# An antibody Fv against the helical face of a DUF465 protein

An arginine, flanked by two more in the same stretch of helix, gave this site its character. Around this positive cluster lay glutamines, glutamates and aliphatic side chains. The target was a DUF465 domain-containing protein from Pseudomonadota, and the binder was an antibody Fv.

Target sequence: MSLEKQSELRQQLLLLQDEHRAIECTIDEEQLNPLPDQLLMQRHKRRKLQIKEQIVNIENKLLPDIIA

Starting Fv: VH: QVQLVQSGAEVKKPGASVKVSCKASGYTFTTYTMHWVRQAPGQGLEWMGETFPEDGDTTYNEKFKGKATMTRDTSTSTAYMELSSLRSEDTAVYYCTILINVVTSEWYWGQGTLVTVSS VL: DIVMTQTPLSLSVTPGQPASISCRSSQSLLTSNGFNSLEWYLQKPGQSPKLLIYKASNRASGVPDRFSGSGSGTGFTLKISRVEAEDVGVYYCFQELQVPPTFGGGTKLEIK

Predicted starting complex, target first:
Amino acid sequence: MSLEKQSELRQQLLLLQDEHRAIECTIDEEQLNPLPDQLLMQRHKRRKLQIKEQIVNIENKLLPDIIA
Amino acid sequence: QVQLVQSGAEVKKPGASVKVSCKASGYTFTTYTMHWVRQAPGQGLEWMGETFPEDGDTTYNEKFKGKATMTRDTSTSTAYMELSSLRSEDTAVYYCTILINVVTSEWYWGQGTLVTVSS
Amino acid sequence: DIVMTQTPLSLSVTPGQPASISCRSSQSLLTSNGFNSLEWYLQKPGQSPKLLIYKASNRASGVPDRFSGSGSGTGFTLKISRVEAEDVGVYYCFQELQVPPTFGGGTKLEIK
Repeated sequence: MSLEKQSELRQQLLLLQDEHRAIECTIDEEQLNPLPDQLLMQRHKRRKLQIKEQIVNIENKLLPDIIA
Repeated sequence: QVQLVQSGAEVKKPGASVKVSCKASGYTFTTYTMHWVRQAPGQGLEWMGETFPEDGDTTYNEKFKGKATMTRDTSTSTAYMELSSLRSEDTAVYYCTILINVVTSEWYWGQGTLVTVSS
Repeated sequence: DIVMTQTPLSLSVTPGQPASISCRSSQSLLTSNGFNSLEWYLQKPGQSPKLLIYKASNRASGVPDRFSGSGSGTGFTLKISRVEAEDVGVYYCFQELQVPPTFGGGTKLEIK
């Protein structure tokens, strides 16, 4: 795998990590809602799991990085 | 590569049922929610519902509760949508689709299944 | 349900000229995370919809830079700086902020 491909995967990983934090915040905020939307909550939790799988898939393709 | 291959076109009479299949490959079937979208001839797109294949849990658009039943078979990586008590207004192309990359909104779509309901 | 209203319903554009399509939502699509949950799709004749724009302003992979999205909250615009023959089809806006996810009614683009 080329160094260019490695760089693209690392950029994707950063974006996914940001999205993971964003969806976690969204879930946490909705859990504090006295009238939470349960269907929307379930969709967010499933999206979080999907993001987590995408992160793991990219991490499995990356060479070790001492800065990581 | 990600693929969603749907069953072929169907012609049905009013009152009958139809079951559309969507066979998935190229990704982990159980962790990506399967969506169903319909498009009546010359009309726009309409979200019908979704199934999480890992546990089979399904959320329906209220408009289609009682009309559509969405299921899956994890051993064959295939999602199904059954339409009951067909009427002429159920004539449409039915798509399955999945969101593969939530960051870039990368959706993969099946080729569509035309269901025609005519007397 | 969030209602998505597109205007115009159809457009006839001379090749090389710009086109502009509006989408208005009945509720704000701005998330607490600061992005708008609004996508634009193109459905070419005989094909499934293909993503053009996500999060209101980001072009999908492989989409030419003549396509751009803008707007926030309840008002959004898709612009094509120079329309080409391959751009013919129906354009949809779409929200997934709430269940049910909903599409706009579509805007048909034709070449005159």

Every structure and outcome described here was predicted by computation, and none was checked by experiment. Binder residues are marked VH or VL and numbered sequentially along each chain, rather than by an antibody scheme; unmarked residues belong to the target. Each mutant was made from the baseline, the best design at that point, and compared with it.

## VH position 33 and the central helix

The mutant combining VH T33R in CDR-H1 with VH N101T in CDR-H3 was predicted to bind less strongly than the starting Fv. Neither design could be placed reliably on the target, so contacts could not explain the difference. Both changes were dropped.

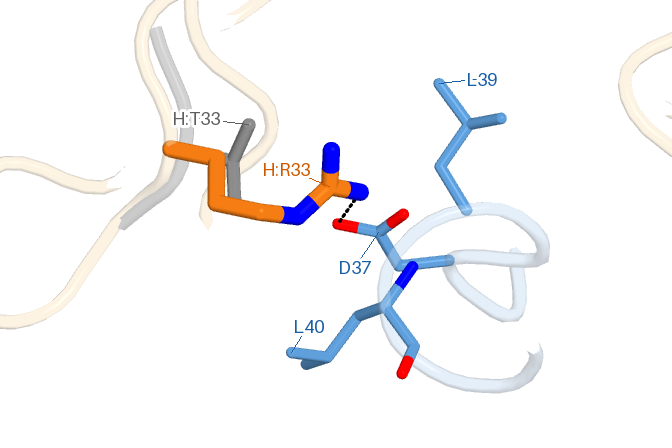
VH T33R near target Asp37, Leu39 and Leu40, with the old binder laid onto the new pose, the old side chain gray, the new one orange and target residues blue. The close-ups each come from a single predicted structure, whose polar contacts are dashed; the discussion ignores those that don't recur across predictions.

Against the baseline, VH T33E won on predicted binding. The Fv now took up a defined position, with VH Glu33 hydrogen bonding to Gln50. A carboxylate reaches farther than a threonine hydroxyl and can accept a hydrogen bond from a glutamine amide; its charge probably also suited the nearby arginines. This mutant became the baseline.

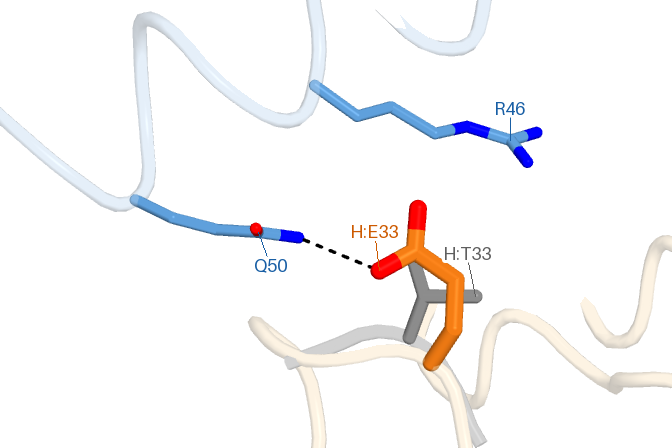
VH T33E with target Arg46 and Gln50.

## The CDR3 loops beside the arginines

With VH L99R and VL P101Y, the modelled grip on the target neither tightened nor loosened. VH Leu99 had only grazed Arg47, and its replacement brought a second positive charge close to that residue, with no evident net penalty for the pair. VL position 101 remained at the fringe of Arg43 as either proline or tyrosine. Neither change was kept.

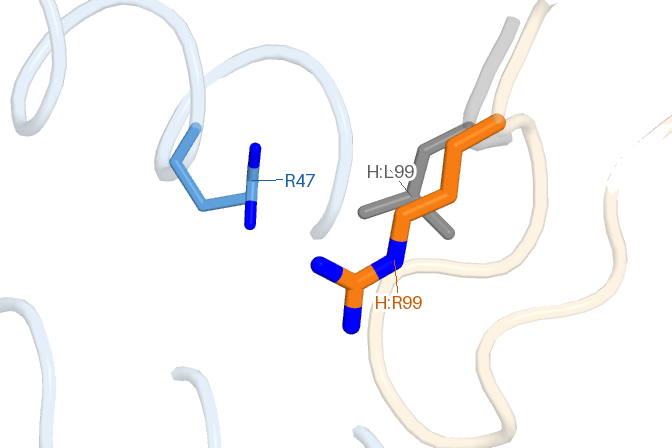
VH L99R with target Arg47.

## Polar contacts of the CDR1 loops

Under VH Y32D and VL N33W, predicted binding was severely impaired, and no dependable pose remained. VH Tyr32 had lain against Gln50 and Glu53 while hydrogen bonding to Glu53 and Gln54. VL Asn33 had hydrogen bonded to Thr26 and the backbone of Ala22. Aspartate might have been repelled by Glu53, and tryptophan might have been too bulky for the asparagine's place, but the two effects could not be separated.

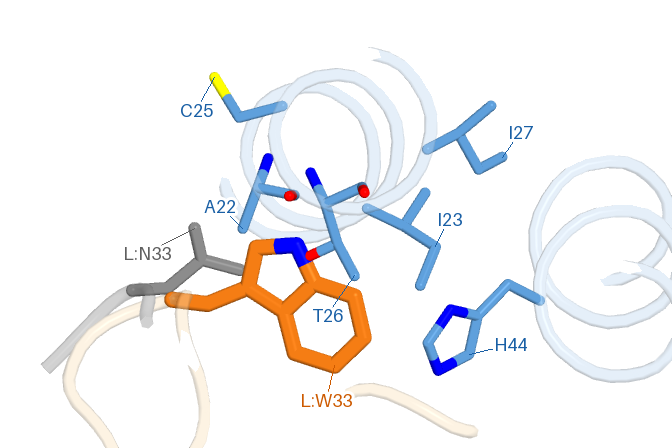
VL N33W, laid onto the earlier design's pose, with target Ala22, Ile23, Cys25, Thr26, Ile27 and His44.

Next to the baseline, the VH T28L mutant was predicted to bind far worse. VH Thr28 had formed a hydrogen bond with Glu53, which a leucine side chain cannot supply, and the mutant had no clear position on the target. Because this change came alone, it suggested that a small polar group beside that glutamate mattered. The threonine stayed.

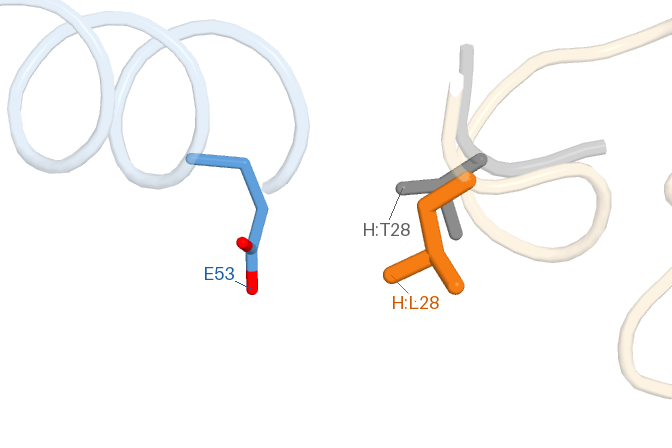
VH T28L with target Glu53.

## CDR-H2 and CDR-L3 along the basic patch

Introduced into the baseline, VH D57E and VL V99T roughly preserved computed binding. VH Asp57 had formed a salt bridge with Arg46, whereas the longer glutamate hydrogen bonded to Gln42. VL Val99 had rested against Leu39 and Arg43, whereas threonine only brushed Arg43. The salt bridge from VH Glu50 to Arg43 also disappeared. The contacts did not explain why these losses cost so little, and the baseline stood.

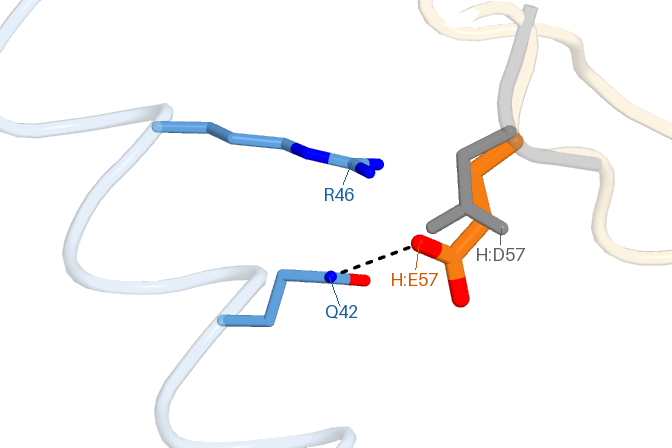
VH D57E with target Gln42 and Arg46.

## Around Gln50 and Gln54

The mutant carrying VH Y32N and VH I100F was expected to bind much less strongly. It could no longer be positioned with confidence. Asparagine is polar, but was probably too short to span Gln50, Glu53 and Gln54 as the tyrosine had. VH Ile100 had made only marginal contact with Gln54, although a rigid phenyl ring there could also have disturbed the loop.

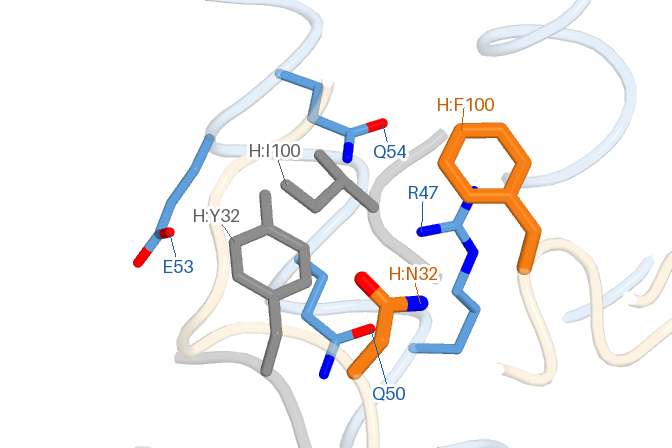
VH Y32N and VH I100F with target Arg47, Gln50, Glu53 and Gln54.

Against the baseline, VH T31S with VH E33L lost heavily on predicted binding. Both original residues had engaged Gln50, VH Thr31 through packing and a backbone hydrogen bond and VH Glu33 through another hydrogen bond. The mutant lacked a settled pose. Loss of the carboxylate was a plausible cause, given its earlier effect, but the methyl group missing from serine may have contributed.

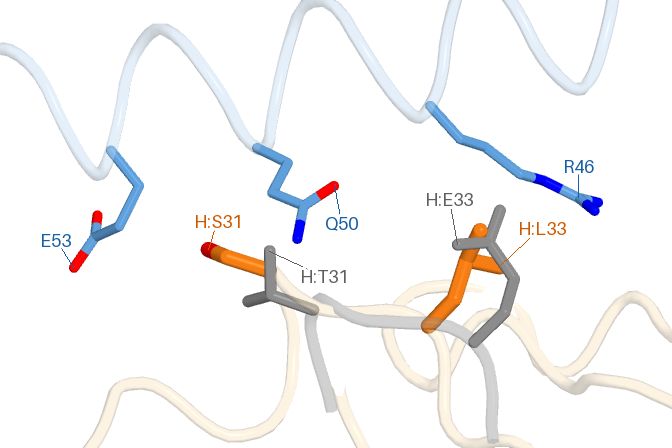
VH T31S and VH E33L with target Arg46, Gln50 and Glu53.

## The tip of CDR-H3 and its neighbours

With VH V102L and VL V99I, the modelled grip tightened. VH Leu102 kept the valine's contacts with Arg47 and Ile51 and added Gln50, while VL Ile99 kept Leu39 and Arg43 and added Leu40. Elsewhere, VH Val103 lost its contact with Glu19. An extra carbon at each position apparently filled the interface more closely, though neither change could be credited alone. Both entered the baseline.

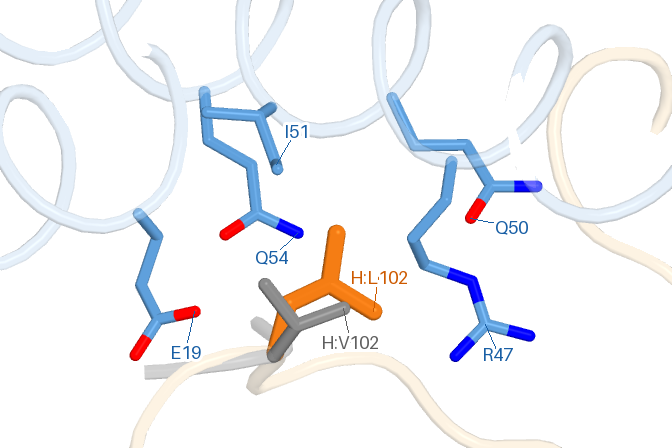
VH V102L with target Glu19, Arg47, Gln50, Ile51 and Gln54.

Predicted binding under VH T31H and VH V103N was greatly impaired, leaving the arrangement of the complex uncertain. In the baseline, VH Thr31 had packed against and hydrogen bonded to both Gln50 and Glu53, and VH Val103 had leaned on Leu15 and Leu16. Histidine may have fitted poorly against the helix, and a polar amide would be a poor partner for two leucines.

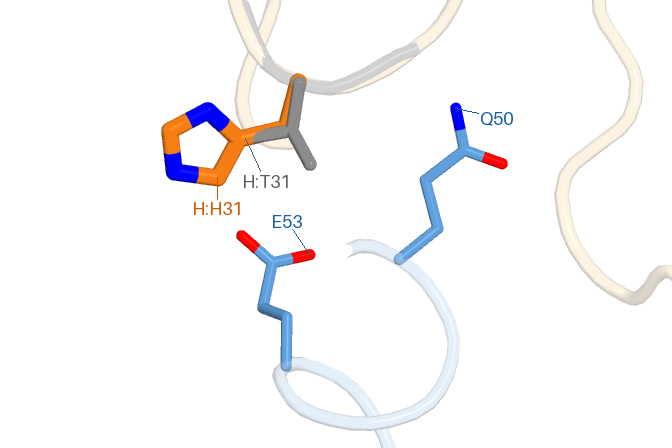
VH T31H, laid onto the earlier design's pose, with target Gln50 and Glu53.

Compared with the baseline, the mutant with VH Y32S and VH V103G was computed to bind far worse. Both changes removed bulk: the ring that had covered Gln50 and carried a hydroxyl toward Glu53 and Gln54, and the branched side chain that had met Leu15 and Leu16. No reliable pose emerged. Glycine may also have made CDR-H3 more flexible.

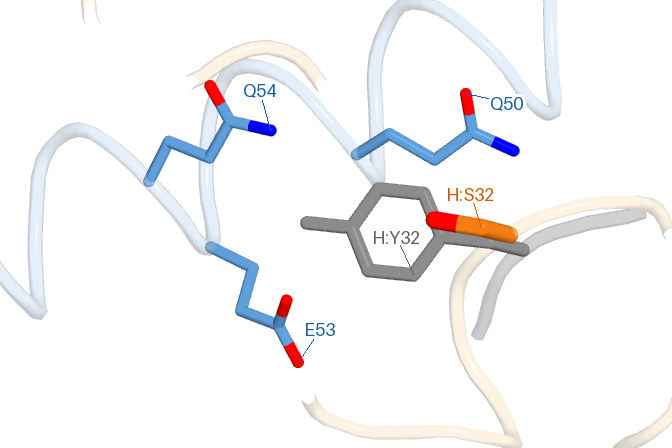
VH Y32S, laid onto the earlier design's pose, with target Gln50, Glu53 and Gln54.

Built into the baseline, VH L102K sharply loosened predicted binding. The leucine had nestled against Arg47, Gln50 and Ile51, whereas lysine placed a positive charge next to Arg47. VL Ile99 also lost contact with Leu39, and a new salt bridge between VH Asp55 and Arg46 did not compensate. Since arginine at VH position 99 had been tolerated near Arg47, the damage probably reflected lost packing as well as repulsion. The leucine was retained.

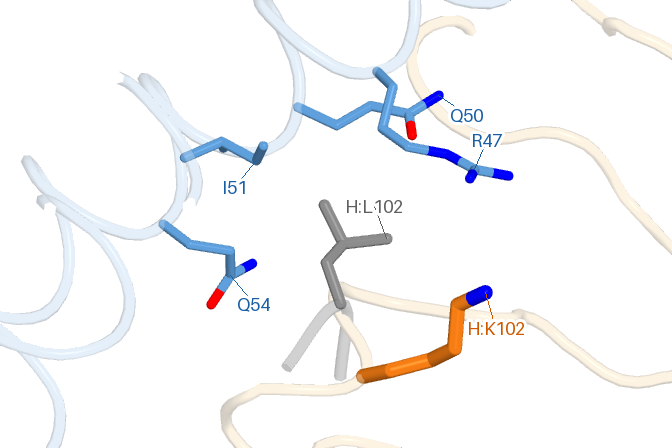
VH L102K with target Arg47, Gln50, Ile51 and Gln54.

## CDR-H1 and CDR-H2 near Leu49

The mutant pairing VH T31I with VH F52W was predicted to bind more strongly. VH Ile31 gave up the threonine's hydrogen bond to Glu53 and its packing against Gln50, but kept the backbone hydrogen bond to Gln50, still touched Glu53 and now reached Leu49. VH Trp52 lay against Arg46, as phenylalanine had, and also extended to Leu49. Covering this nonpolar side chain was a likely source of the gain, and both changes were carried forward.

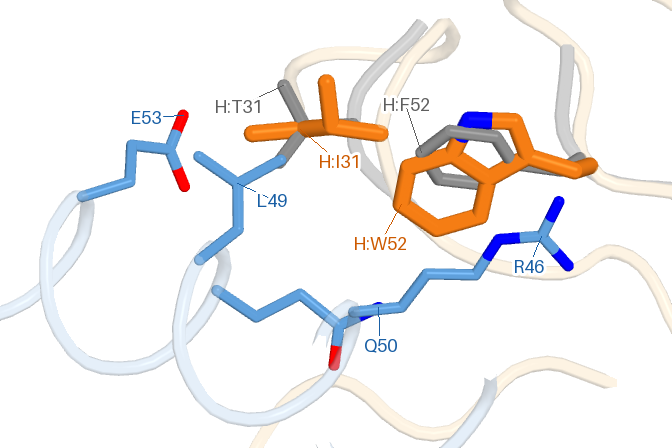
VH T31I and VH F52W with target Arg46, Leu49, Gln50 and Glu53.

Against that baseline, VH I31N with VH E33L lost by a wide margin on computed binding. The changes put a polar group where isoleucine had met Leu49 and a hydrocarbon where glutamate had hydrogen bonded to Gln50, and the pose became indeterminate. Both mutants containing VH E33L had thus fared badly, which implicated that change without isolating it.

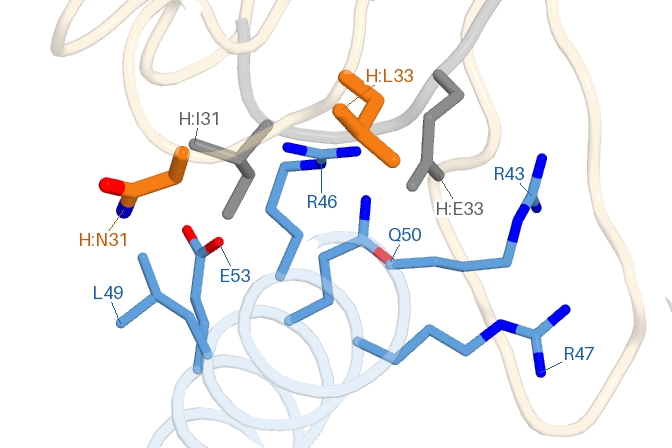
VH I31N and VH E33L with target Arg43, Arg46, Arg47, Leu49, Gln50 and Glu53.

## The VL side of the interface

With VH I100V and VL E96D, the modelled grip loosened drastically, and the Fv had no convincing placement. Each side chain had lost only one carbon. VH Ile100 had bonded to Gln54 through its backbone, which valine shares, and VL Glu96 had merely skirted Arg43 and Arg47. These contacts did not account for so large an effect.

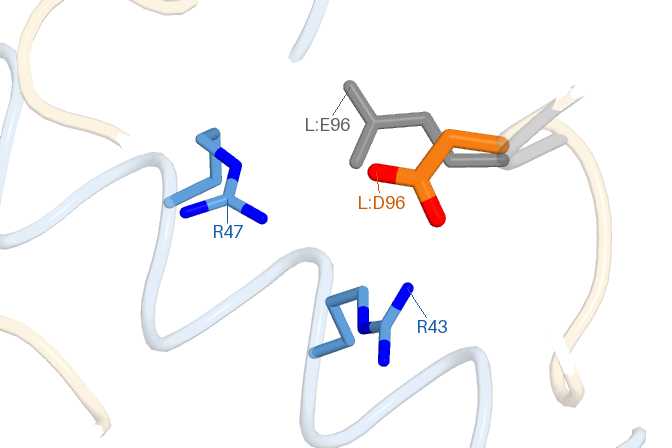
VL E96D, laid onto the earlier design's pose, with target Arg43 and Arg47.

Under VL S32V and VL L97I, predicted binding improved. VL Ser32 had hydrogen bonded to Glu29, whereas valine packed against both Thr26 and Glu29, whose side chains offer carbon surfaces despite their polar groups. VL position 97 hardly reached Leu40 before or after. The contacts therefore pointed toward the valine, although it was not tried alone. Both changes joined the baseline.

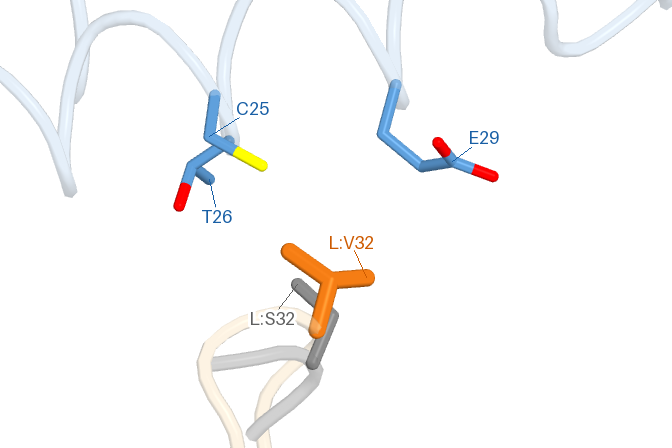
VL S32V with target Cys25, Thr26 and Glu29.

Next to the baseline, the mutant with VL Q98K and VL I99Y was expected to bind about equally well. VL position 98 stayed at the margin of Leu40, and the tyrosine covered Leu39, Leu40 and Arg43 as isoleucine had. VH Thr59 gained contact with Leu39 while VH Glu50 lost its salt bridge to Arg43, perhaps an even trade. The changes were not adopted.

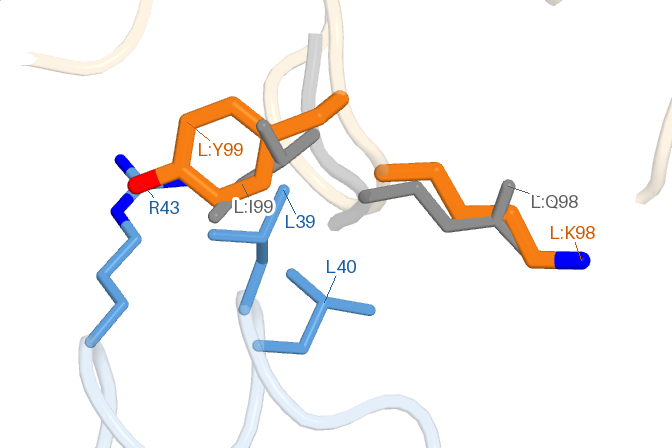
VL I99Y and VL Q98K with target Leu39, Leu40 and Arg43.

## The interface as a whole

The best design carried T31I, T33E, F52W and V102L in VH, and S32V, L97I and V99I in VL. It was predicted to bind far better than the starting Fv, with moderate confidence in the modelled interface.

Final Fv: VH: QVQLVQSGAEVKKPGASVKVSCKASGYTFTIYEMHWVRQAPGQGLEWMGETWPEDGDTTYNEKFKGKATMTRDTSTSTAYMELSSLRSEDTAVYYCTILINLVTSEWYWGQGTLVTVSS VL: DIVMTQTPLSLSVTPGQPASISCRSSQSLLTVNGFNSLEWYLQKPGQSPKLLIYKASNRASGVPDRFSGSGSGTGFTLKISRVEAEDVGVYYCFQEIQIPPTFGGGTKLEIK

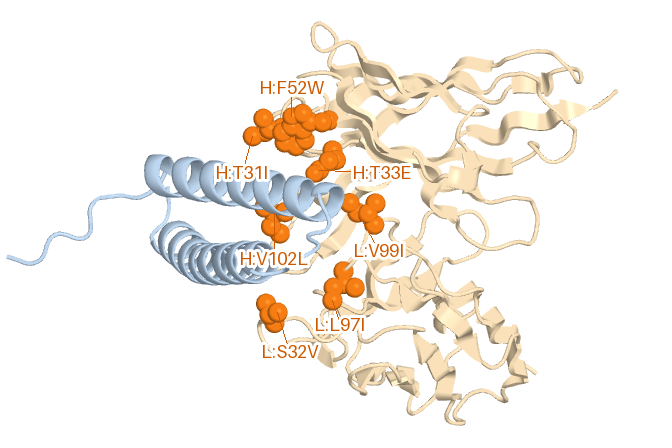
The whole final complex, with the target pale blue, the binder pale orange and side chains that differ from the start shown as orange spheres.

The predictions favored acidic side chains opposite the arginine cluster. In the final complex, VH Glu33 formed salt bridges with Arg43 and Arg47 while hydrogen bonding to Gln50, and it was the only gain traced to a single change. VH Glu50 paired with Arg43 and VH Asp57 with Arg46, although mutants lacking those bridges could match their baseline. Elsewhere the charges were reversed, with VL Lys55 meeting Glu19.

They also favored keeping the hydrogen bonds from VH Thr28 and VH Tyr32 to Glu53, from VH Tyr32 and the VH Ile100 backbone to Gln54, and from VL Asn33 to Ala22 and Thr26. Around these, the preferred side chains were nonpolar: VH Ile31 and VH Trp52 over Leu49, VH Leu102 against Arg47 and Ile51, VH Val103 on Leu15 and Leu16, and VL Val32 beside Thr26. VL position 99, facing Leu39 and Leu40, appeared more permissive.

The clearest things to avoid, by these predictions, were leucine at VH position 28 and lysine at VH position 102. Evidence from paired changes also argued against removing the carboxylate of VH Glu33, shrinking VH Tyr32, stripping the nonpolar side chain from VH position 103, or assuming that conservative changes at lightly contacting positions would be harmless.